Shaping a Nanobody Against Auxilin

The target is the phosphatase tensin-type domain of bovine auxilin.

Target sequence: SVTSYTKGDLDFTYVTSRIIVMSFPLDSVDIGFRNQVDDIRSFLDSRHLDHYTVYNLSPKSYRTAKFHSRVSECSWPIRQAPSLHNLFAVCRNMYNWLLQNPKNVCVVHCLDGRAASSILVGAMFIFCNLYSTPGPAVRLLYAKRPGIGLSPSHRRYLGYMCDLLADK

Starting nanobody, numbered sequentially along the chain: QVQLVESGGGLVQPGGSLRLSCVASGFSLSDYRTSLMGWFRQAPGKEREGLSRIMLSPSGATSYSDSVKGRFTISRDNAKNTVYLQMNSLKPEDTAVYYCARGHLLFPDDDEYIYWGQGTQVTVSS

All structures and binding effects here are computed rather than measured, so they may be mistaken.

Q: What is the expected affinity change for the M55I mutant, in the binder's CDR2?

A: A large increase. Like methionine, isoleucine rests against the target's Leu99 and Pro102, but its stiffer, branched side chain may fit this nonpolar patch more snugly. The binder's Arg53 and Ser63 also gain contacts with target Pro102 and Lys103, respectively, while CDR1 gives up some hold on target Tyr95. M55I is carried forward.

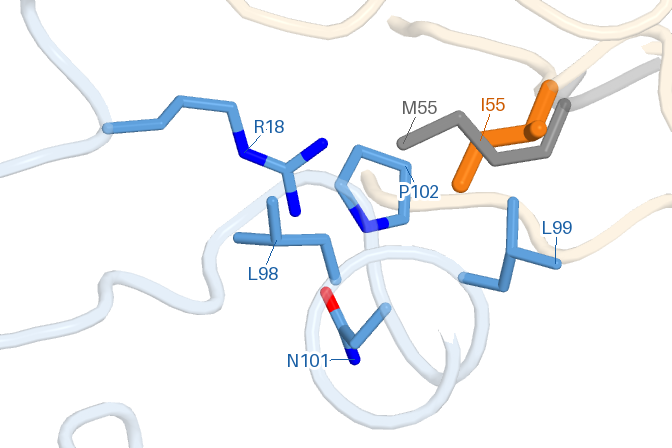
M55I near target Leu99 and Pro102, with the old side chain in gray, the new one in orange and target residues in blue. Only one of the repeated predictions is pictured each time, with dashes for its possible hydrogen bonds; the description keeps to bonds found in a majority of the models.

Q: Is the P108Y mutant, in CDR3, predicted to bind worse than the best design so far?

A: Yes, far worse. Proline lies against the target's Arg18. Tyrosine keeps that contact, touches target Ser17 and hydrogen-bonds to it through its own backbone. However, the binder's Arg53 and Ile55 both lose target Pro102, so the local gain may come at CDR2's expense. Pro108 stays.

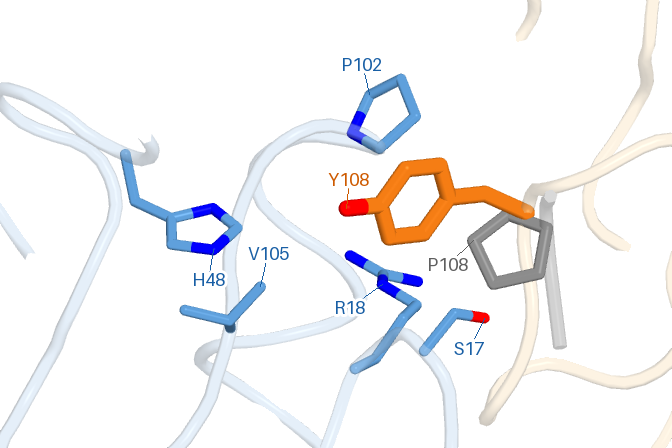
P108Y with target Ser17, Arg18, His48 and Pro102.

Q: Is there any predicted binding penalty from I55Q, in CDR2?

A: Yes, a large one. Where isoleucine sits against the target's Leu99 and Pro102, glutamine only grazes Leu99, and the binder shifts its position. A polar amide is probably a poor partner for these hydrocarbon side chains, so Ile55 is kept.

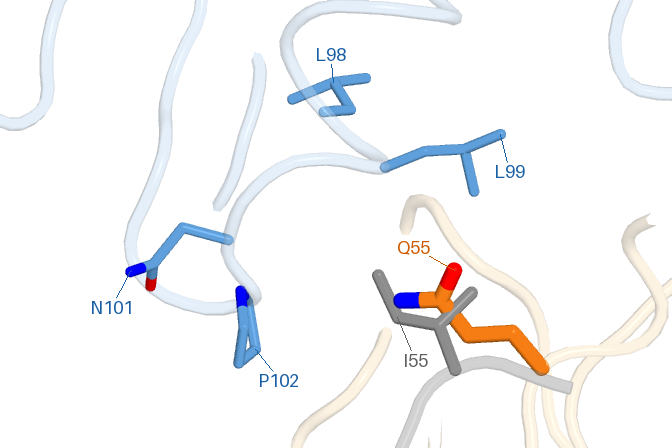
I55Q with target Leu98, Leu99, Asn101 and Pro102.

Q: Does F107M, in CDR3, reduce the binder's modelled affinity for the target?

A: No, it raises it. Methionine touches the same target residues as phenylalanine, Thr16 and Leu130. Next door, the binder's Leu106 trades its packing against target Thr16 for target Met124. Removing the rigid ring may let that leucine settle better among hydrophobic residues. F107M joins M55I in the best design so far.

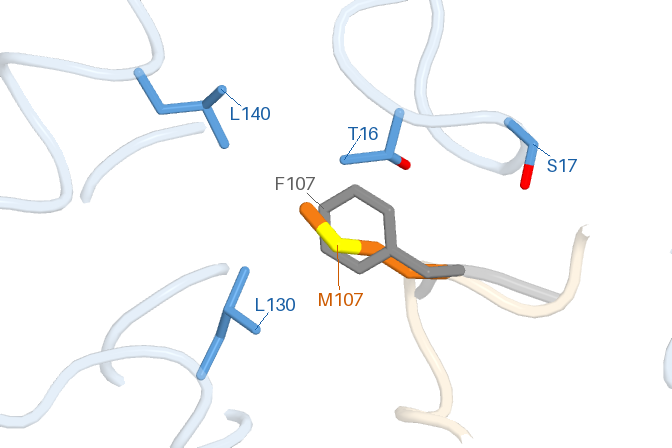
F107M with target Thr16, Ser17, Leu130 and Leu140.

Q: If E112Y goes into CDR3, is the complex expected to be more or less stable?

A: About equally stable. Glutamate only brushes the target's Ser17, whereas tyrosine forms a hydrogen bond with target Lys144. Such a bond may be worth little when water can satisfy both partners just as well. The mutation is not kept.

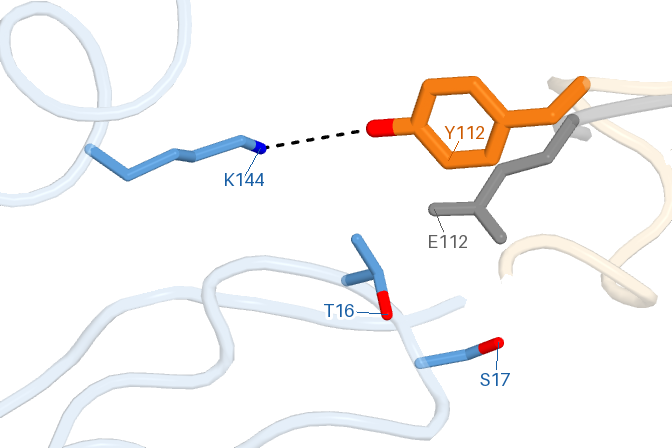
E112Y with target Thr16, Ser17 and Lys144.

Q: What affinity change is expected from L106D, in CDR3?

A: A large decrease. Leucine nestles among the target's Ile19, Met124, Phe125 and Cys128, while its backbone hydrogen-bonds to target Thr16. With aspartate, the binder cannot be placed reliably. The likely reason is the cost of stripping water from a charged group to put it in a hydrophobic pocket. Leu106 stays.

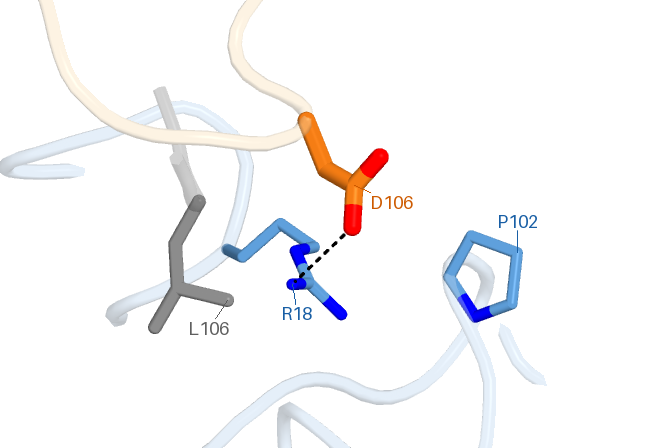
L106D, with the old binder laid onto the new pose, near target Arg18 and Pro102.

Q: Is the R33P mutant, in CDR1, predicted to be a weaker binder than the best design so far?

A: Yes, weaker. Arginine and proline alike make only glancing contact with the target's Tyr95 and Leu99, and the binder's Thr34 even gains a contact with that tyrosine. The contacts do not explain the loss, though proline might constrain the loop unfavorably. Arg33 is retained.

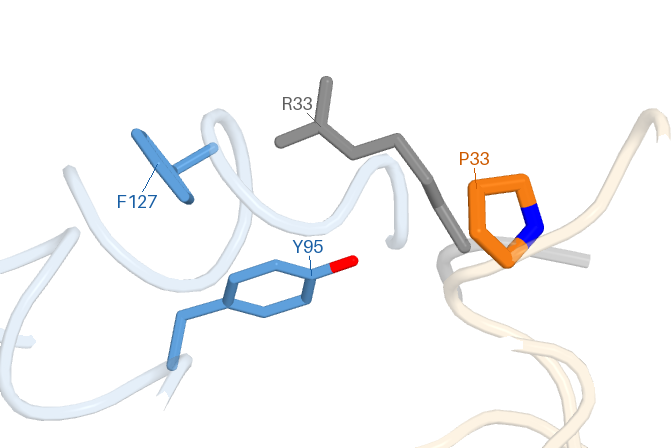
R33P with target Tyr95 and Phe127.

Q: Does I55N, in CDR2, carry any computed binding penalty?

A: Yes, a heavy one. Asparagine gives up isoleucine's contacts with the target's Leu99 and Pro102 and finds no lasting partner. The binder moves, and its Arg53 and Ser57 come away from the same patch. Together with the glutamine result, this suggests that position 55 needs a nonpolar side chain. Ile55 stays.

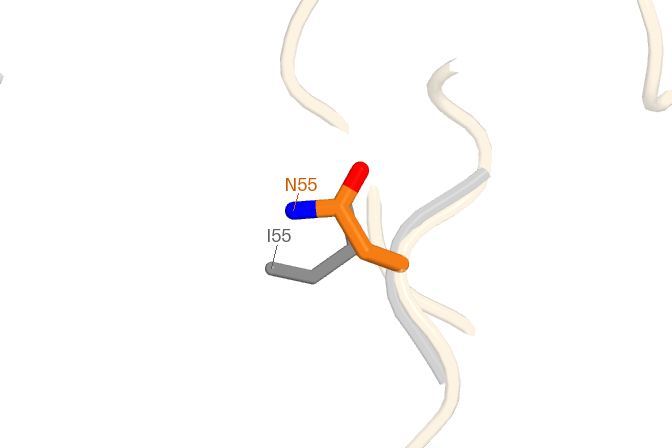
I55N, with the old binder laid onto the new pose and no target residue close enough to draw.

Q: Does P108K, in CDR3, reduce the predicted affinity?

A: Yes, it does. Lysine keeps proline's contact with the target's Arg18 and adds a backbone hydrogen bond to target Ser17, but the binder's Thr34 and Ser59 lose their hydrogen bonds to the target backbone. Since uncharged tyrosine also does badly here, losing proline's rigidity is a likelier common cause than charge repulsion. The mutation is dropped.

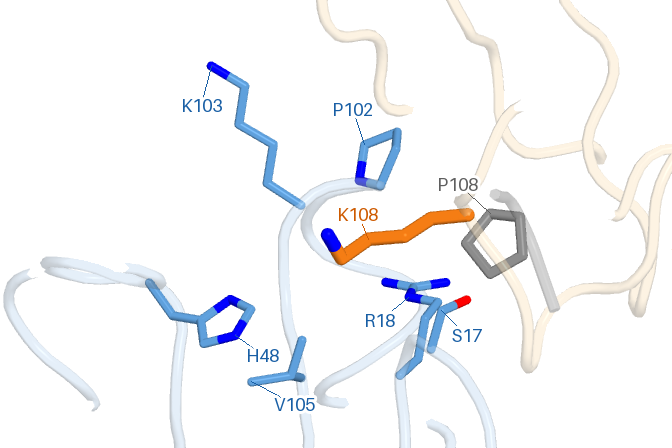
P108K with target Ser17, Arg18, Pro102 and Lys103.

Q: With T62M in CDR2, is the modelled complex more or less stable?

A: Neither; it is about as stable as before. Threonine and methionine both merely skim the target's Asn101 and Pro102. The position seems to lie at the rim of the interface, where a longer nonpolar side chain finds little to cover. Thr62 stays.

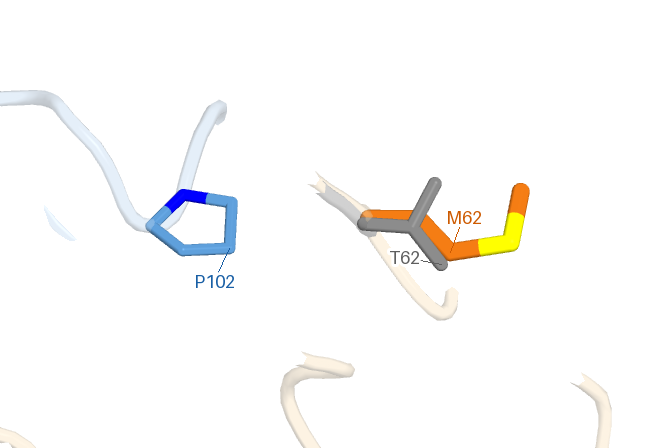
T62M with target Pro102.

Q: What is the expected affinity change for the L106F mutant, in CDR3?

A: Probably a decrease. Phenylalanine keeps leucine's pocket contacts, adds packing against the target's Thr16 and Leu130, and forms a backbone-to-backbone hydrogen bond with target Arg18. Yet the binder shifts, its Thr34 leaving target Cys128 and its Arg53 leaving target Pro102. The ring may be too large to fit without disturbing other parts of the interface. Leucine is kept.

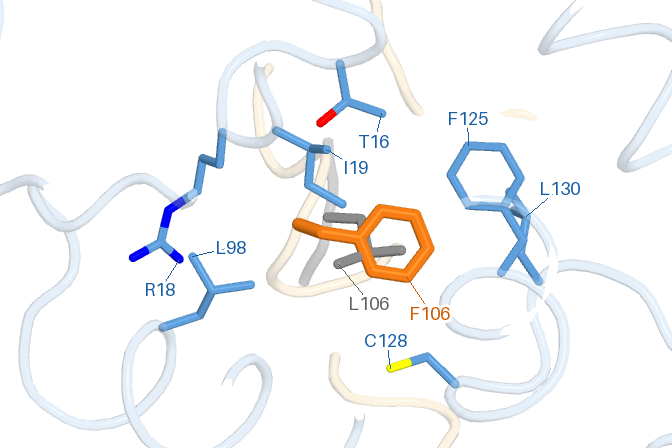
L106F with target Thr16, Ile19, Phe125, Cys128 and Leu130.

Q: Is the E112A mutant, in CDR3, predicted to bind worse than the best design so far?

A: No, better. Glutamate hardly reaches the target's Ser17, and alanine has no persistent target contact at all. The gains appear elsewhere: binder Tyr113 hydrogen-bonds to target Tyr131, and binder Ile55 reaches target Asn101. Tyrosine at position 112 also removes the charge but brings no benefit, so alanine's small size may be what helps the loop settle. E112A is carried forward with M55I and F107M.

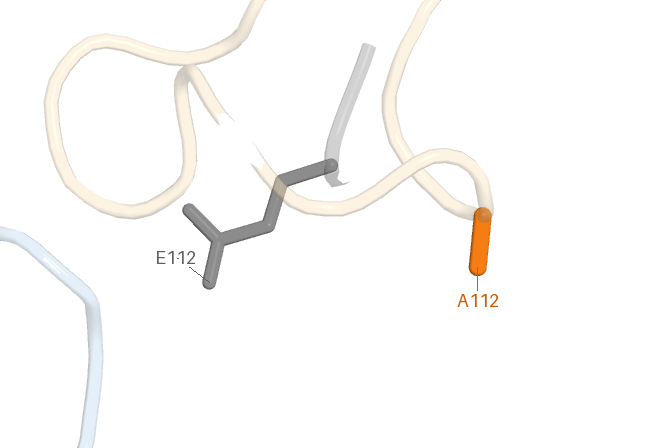
E112A, with the old binder laid onto the new pose and no target residue close enough to draw.

Q: Is any binding penalty expected from L105F, in CDR3?

A: Yes, a large one. Leucine lies against the target's Tyr95 and Leu99, with a backbone hydrogen bond to target Arg18. Phenylalanine keeps all this and also reaches target Leu98 and Cys128, but the binder's Thr34, Arg53 and Ile55 lose packing. The bigger ring may wedge its neighbors away, so touching more of the target need not help. Leu105 stays.

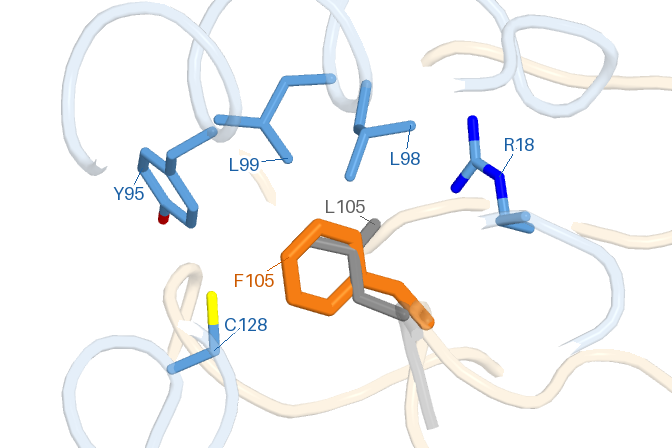
L105F with target Arg18, Tyr95, Leu98, Leu99 and Cys128.

Q: Does M107S, in CDR3, lower the computed affinity?

A: No, it leaves it about the same. Serine keeps methionine's contact with the target's Thr16 but not with Leu130, while the binder's His104 gains a hydrogen bond to that leucine's backbone. This suggests that the earlier gain at position 107 owes more to removing the ring than to methionine itself. Met107 remains.

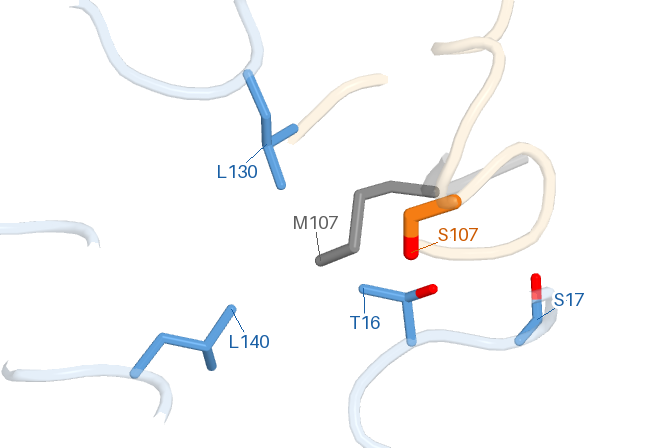
M107S with target Thr16, Ser17, Leu130 and Leu140.

Q: If A61N goes into CDR2, is the complex predicted to be more or less stable?

A: Less stable. Alanine rests against the target's Gln100. Asparagine does too, and adds hydrogen bonds to the backbone of target Leu99 and Gln100, while binder Thr34 loses its packing against target Cys128. The new bonds may not repay the cost of accommodating a larger group. Ala61 is kept.

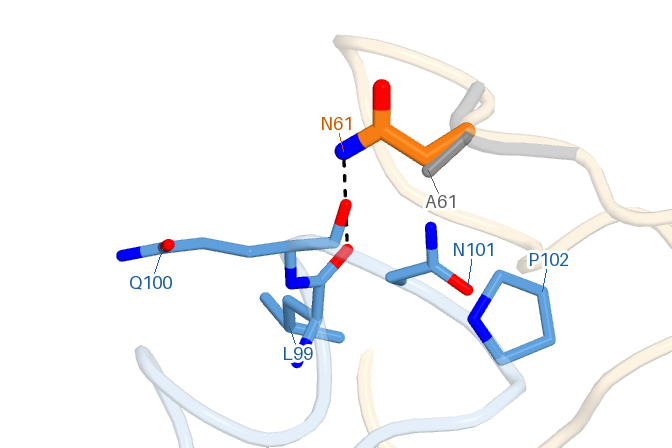
A61N with target Leu99, Gln100, Asn101 and Pro102.

Q: What affinity change is expected from A61Y, at the same position?

A: A large decrease. Tyrosine extends alanine's contact with the target's Gln100 to Asn101. Meanwhile the binder's Arg53 and Ser63 lose target Pro102, and its Ser57 loses target Leu99. Bulk here seems to lift the surrounding residues off their patch, and the mutation is set aside.

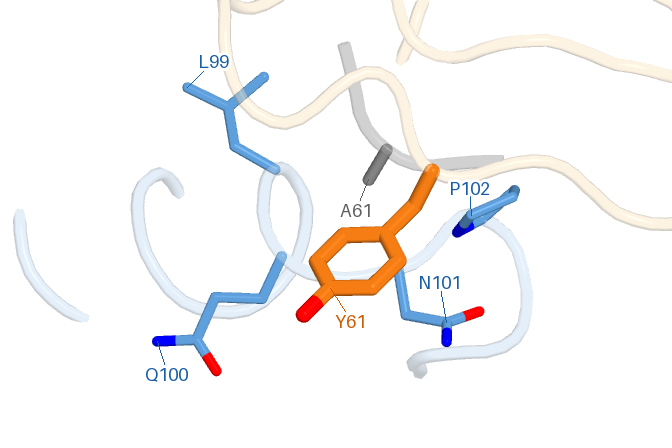
A61Y with target Leu99, Gln100, Asn101 and Pro102.

Q: Is the P108D mutant, in CDR3, modelled as a poorer binder than the best design so far?

A: Yes, poorer. Aspartate lies against the target's Arg18, as proline does, and adds a backbone hydrogen bond to target Ser17, but the binder's Ile55, Ser57 and Tyr113 lose packing. Aromatic, positive and negative replacements all fall short, which points to proline's control of the loop's shape. Pro108 stays.

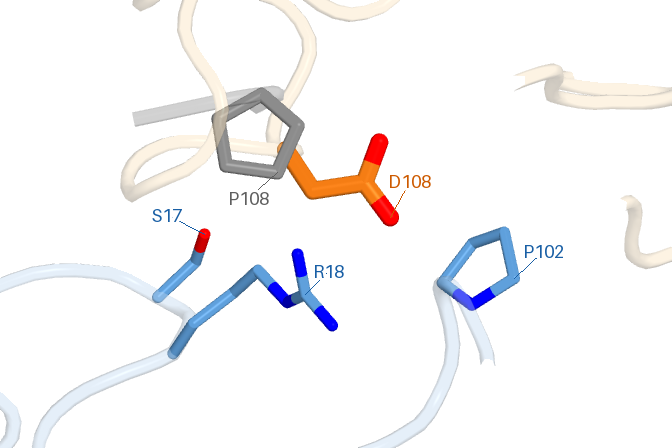
P108D with target Ser17, Arg18 and Pro102.

Q: Is there any predicted binding penalty from A61R, in CDR2?

A: Yes, a severe one. Alanine fits against the target's Gln100, but with arginine no dependable arrangement of the complex emerges, so there are no new contacts to interpret. A shortage of room would fit this result as well as those for asparagine and tyrosine. Alanine is retained.

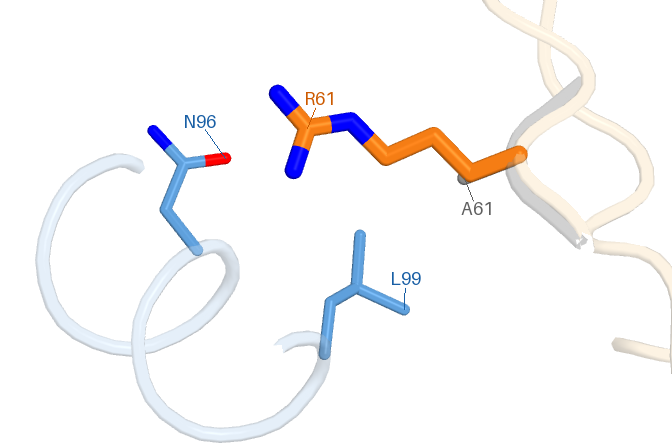
A61R, with the old binder laid onto the new pose, near target Asn96 and Leu99.

Q: With E112A now in place, does L106D in CDR3 reduce the expected affinity?

A: Yes, sharply, as it does without E112A. Leucine's fit among the target's Ile19, Met124, Phe125 and Cys128 again gives way to an uncertain binding position. An improvement elsewhere in the loop apparently cannot offset a charge at this hydrophobic site. Leu106 stays.

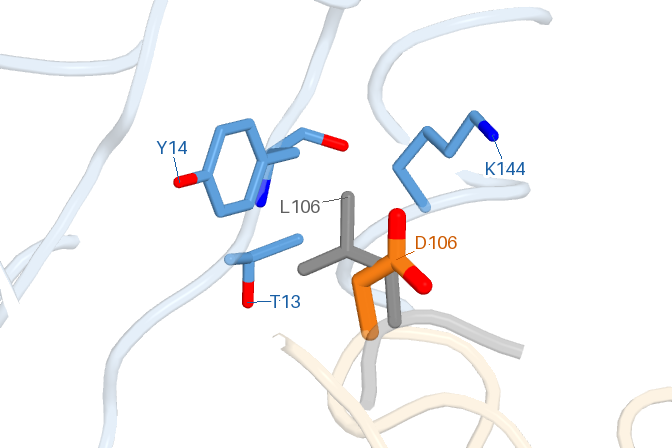
L106D, with the old binder laid onto the new pose, near target Thr13, Tyr14 and Lys144.

The best design overall combines M55I, F107M and E112A, and is predicted to bind far better than the starting nanobody.

Final sequence: QVQLVESGGGLVQPGGSLRLSCVASGFSLSDYRTSLMGWFRQAPGKEREGLSRIILSPSGATSYSDSVKGRFTISRDNAKNTVYLQMNSLKPEDTAVYYCARGHLLMPDDDAYIYWGQGTQVTVSS

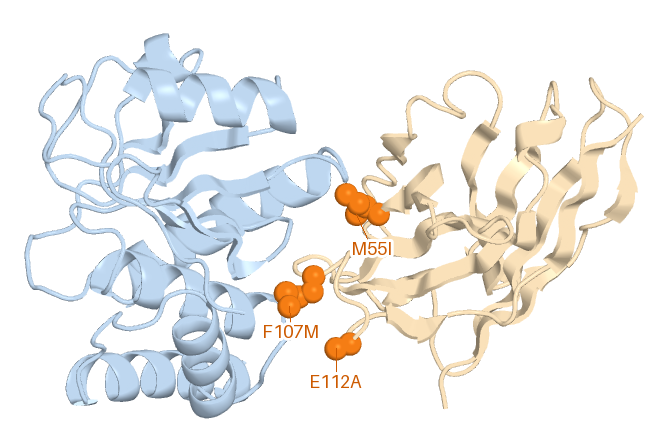
The final complex, with the target in pale blue, the binder in pale orange and the side chains changed by M55I, F107M and E112A as orange spheres.

The predictions favor a binder that covers two largely nonpolar areas with medium-sized aliphatic side chains. In CDR3, Leu106 fills the pocket formed by the target's Ile19, Met124, Phe125 and Cys128. On the other area, binder Leu105 meets target Tyr95 and Leu99, and binder Ile55 spans target Leu99, Asn101 and Pro102. The backbones of the two CDR3 leucines add hydrogen bonds to target Thr16 and Arg18.

Around this core, the predictions favor proline at binder position 108, against target Arg18, and a small alanine at both 61 and 112. Position 107 accepts methionine or serine, and position 62 threonine or methionine. They disfavor polar amides at 55, a negative charge at 106, proline at 33, larger residues at 61, and an aromatic ring at 105 and probably at 106. Above all, they favor keeping CDR2 and CDR3 seated together over adding contacts at any single position.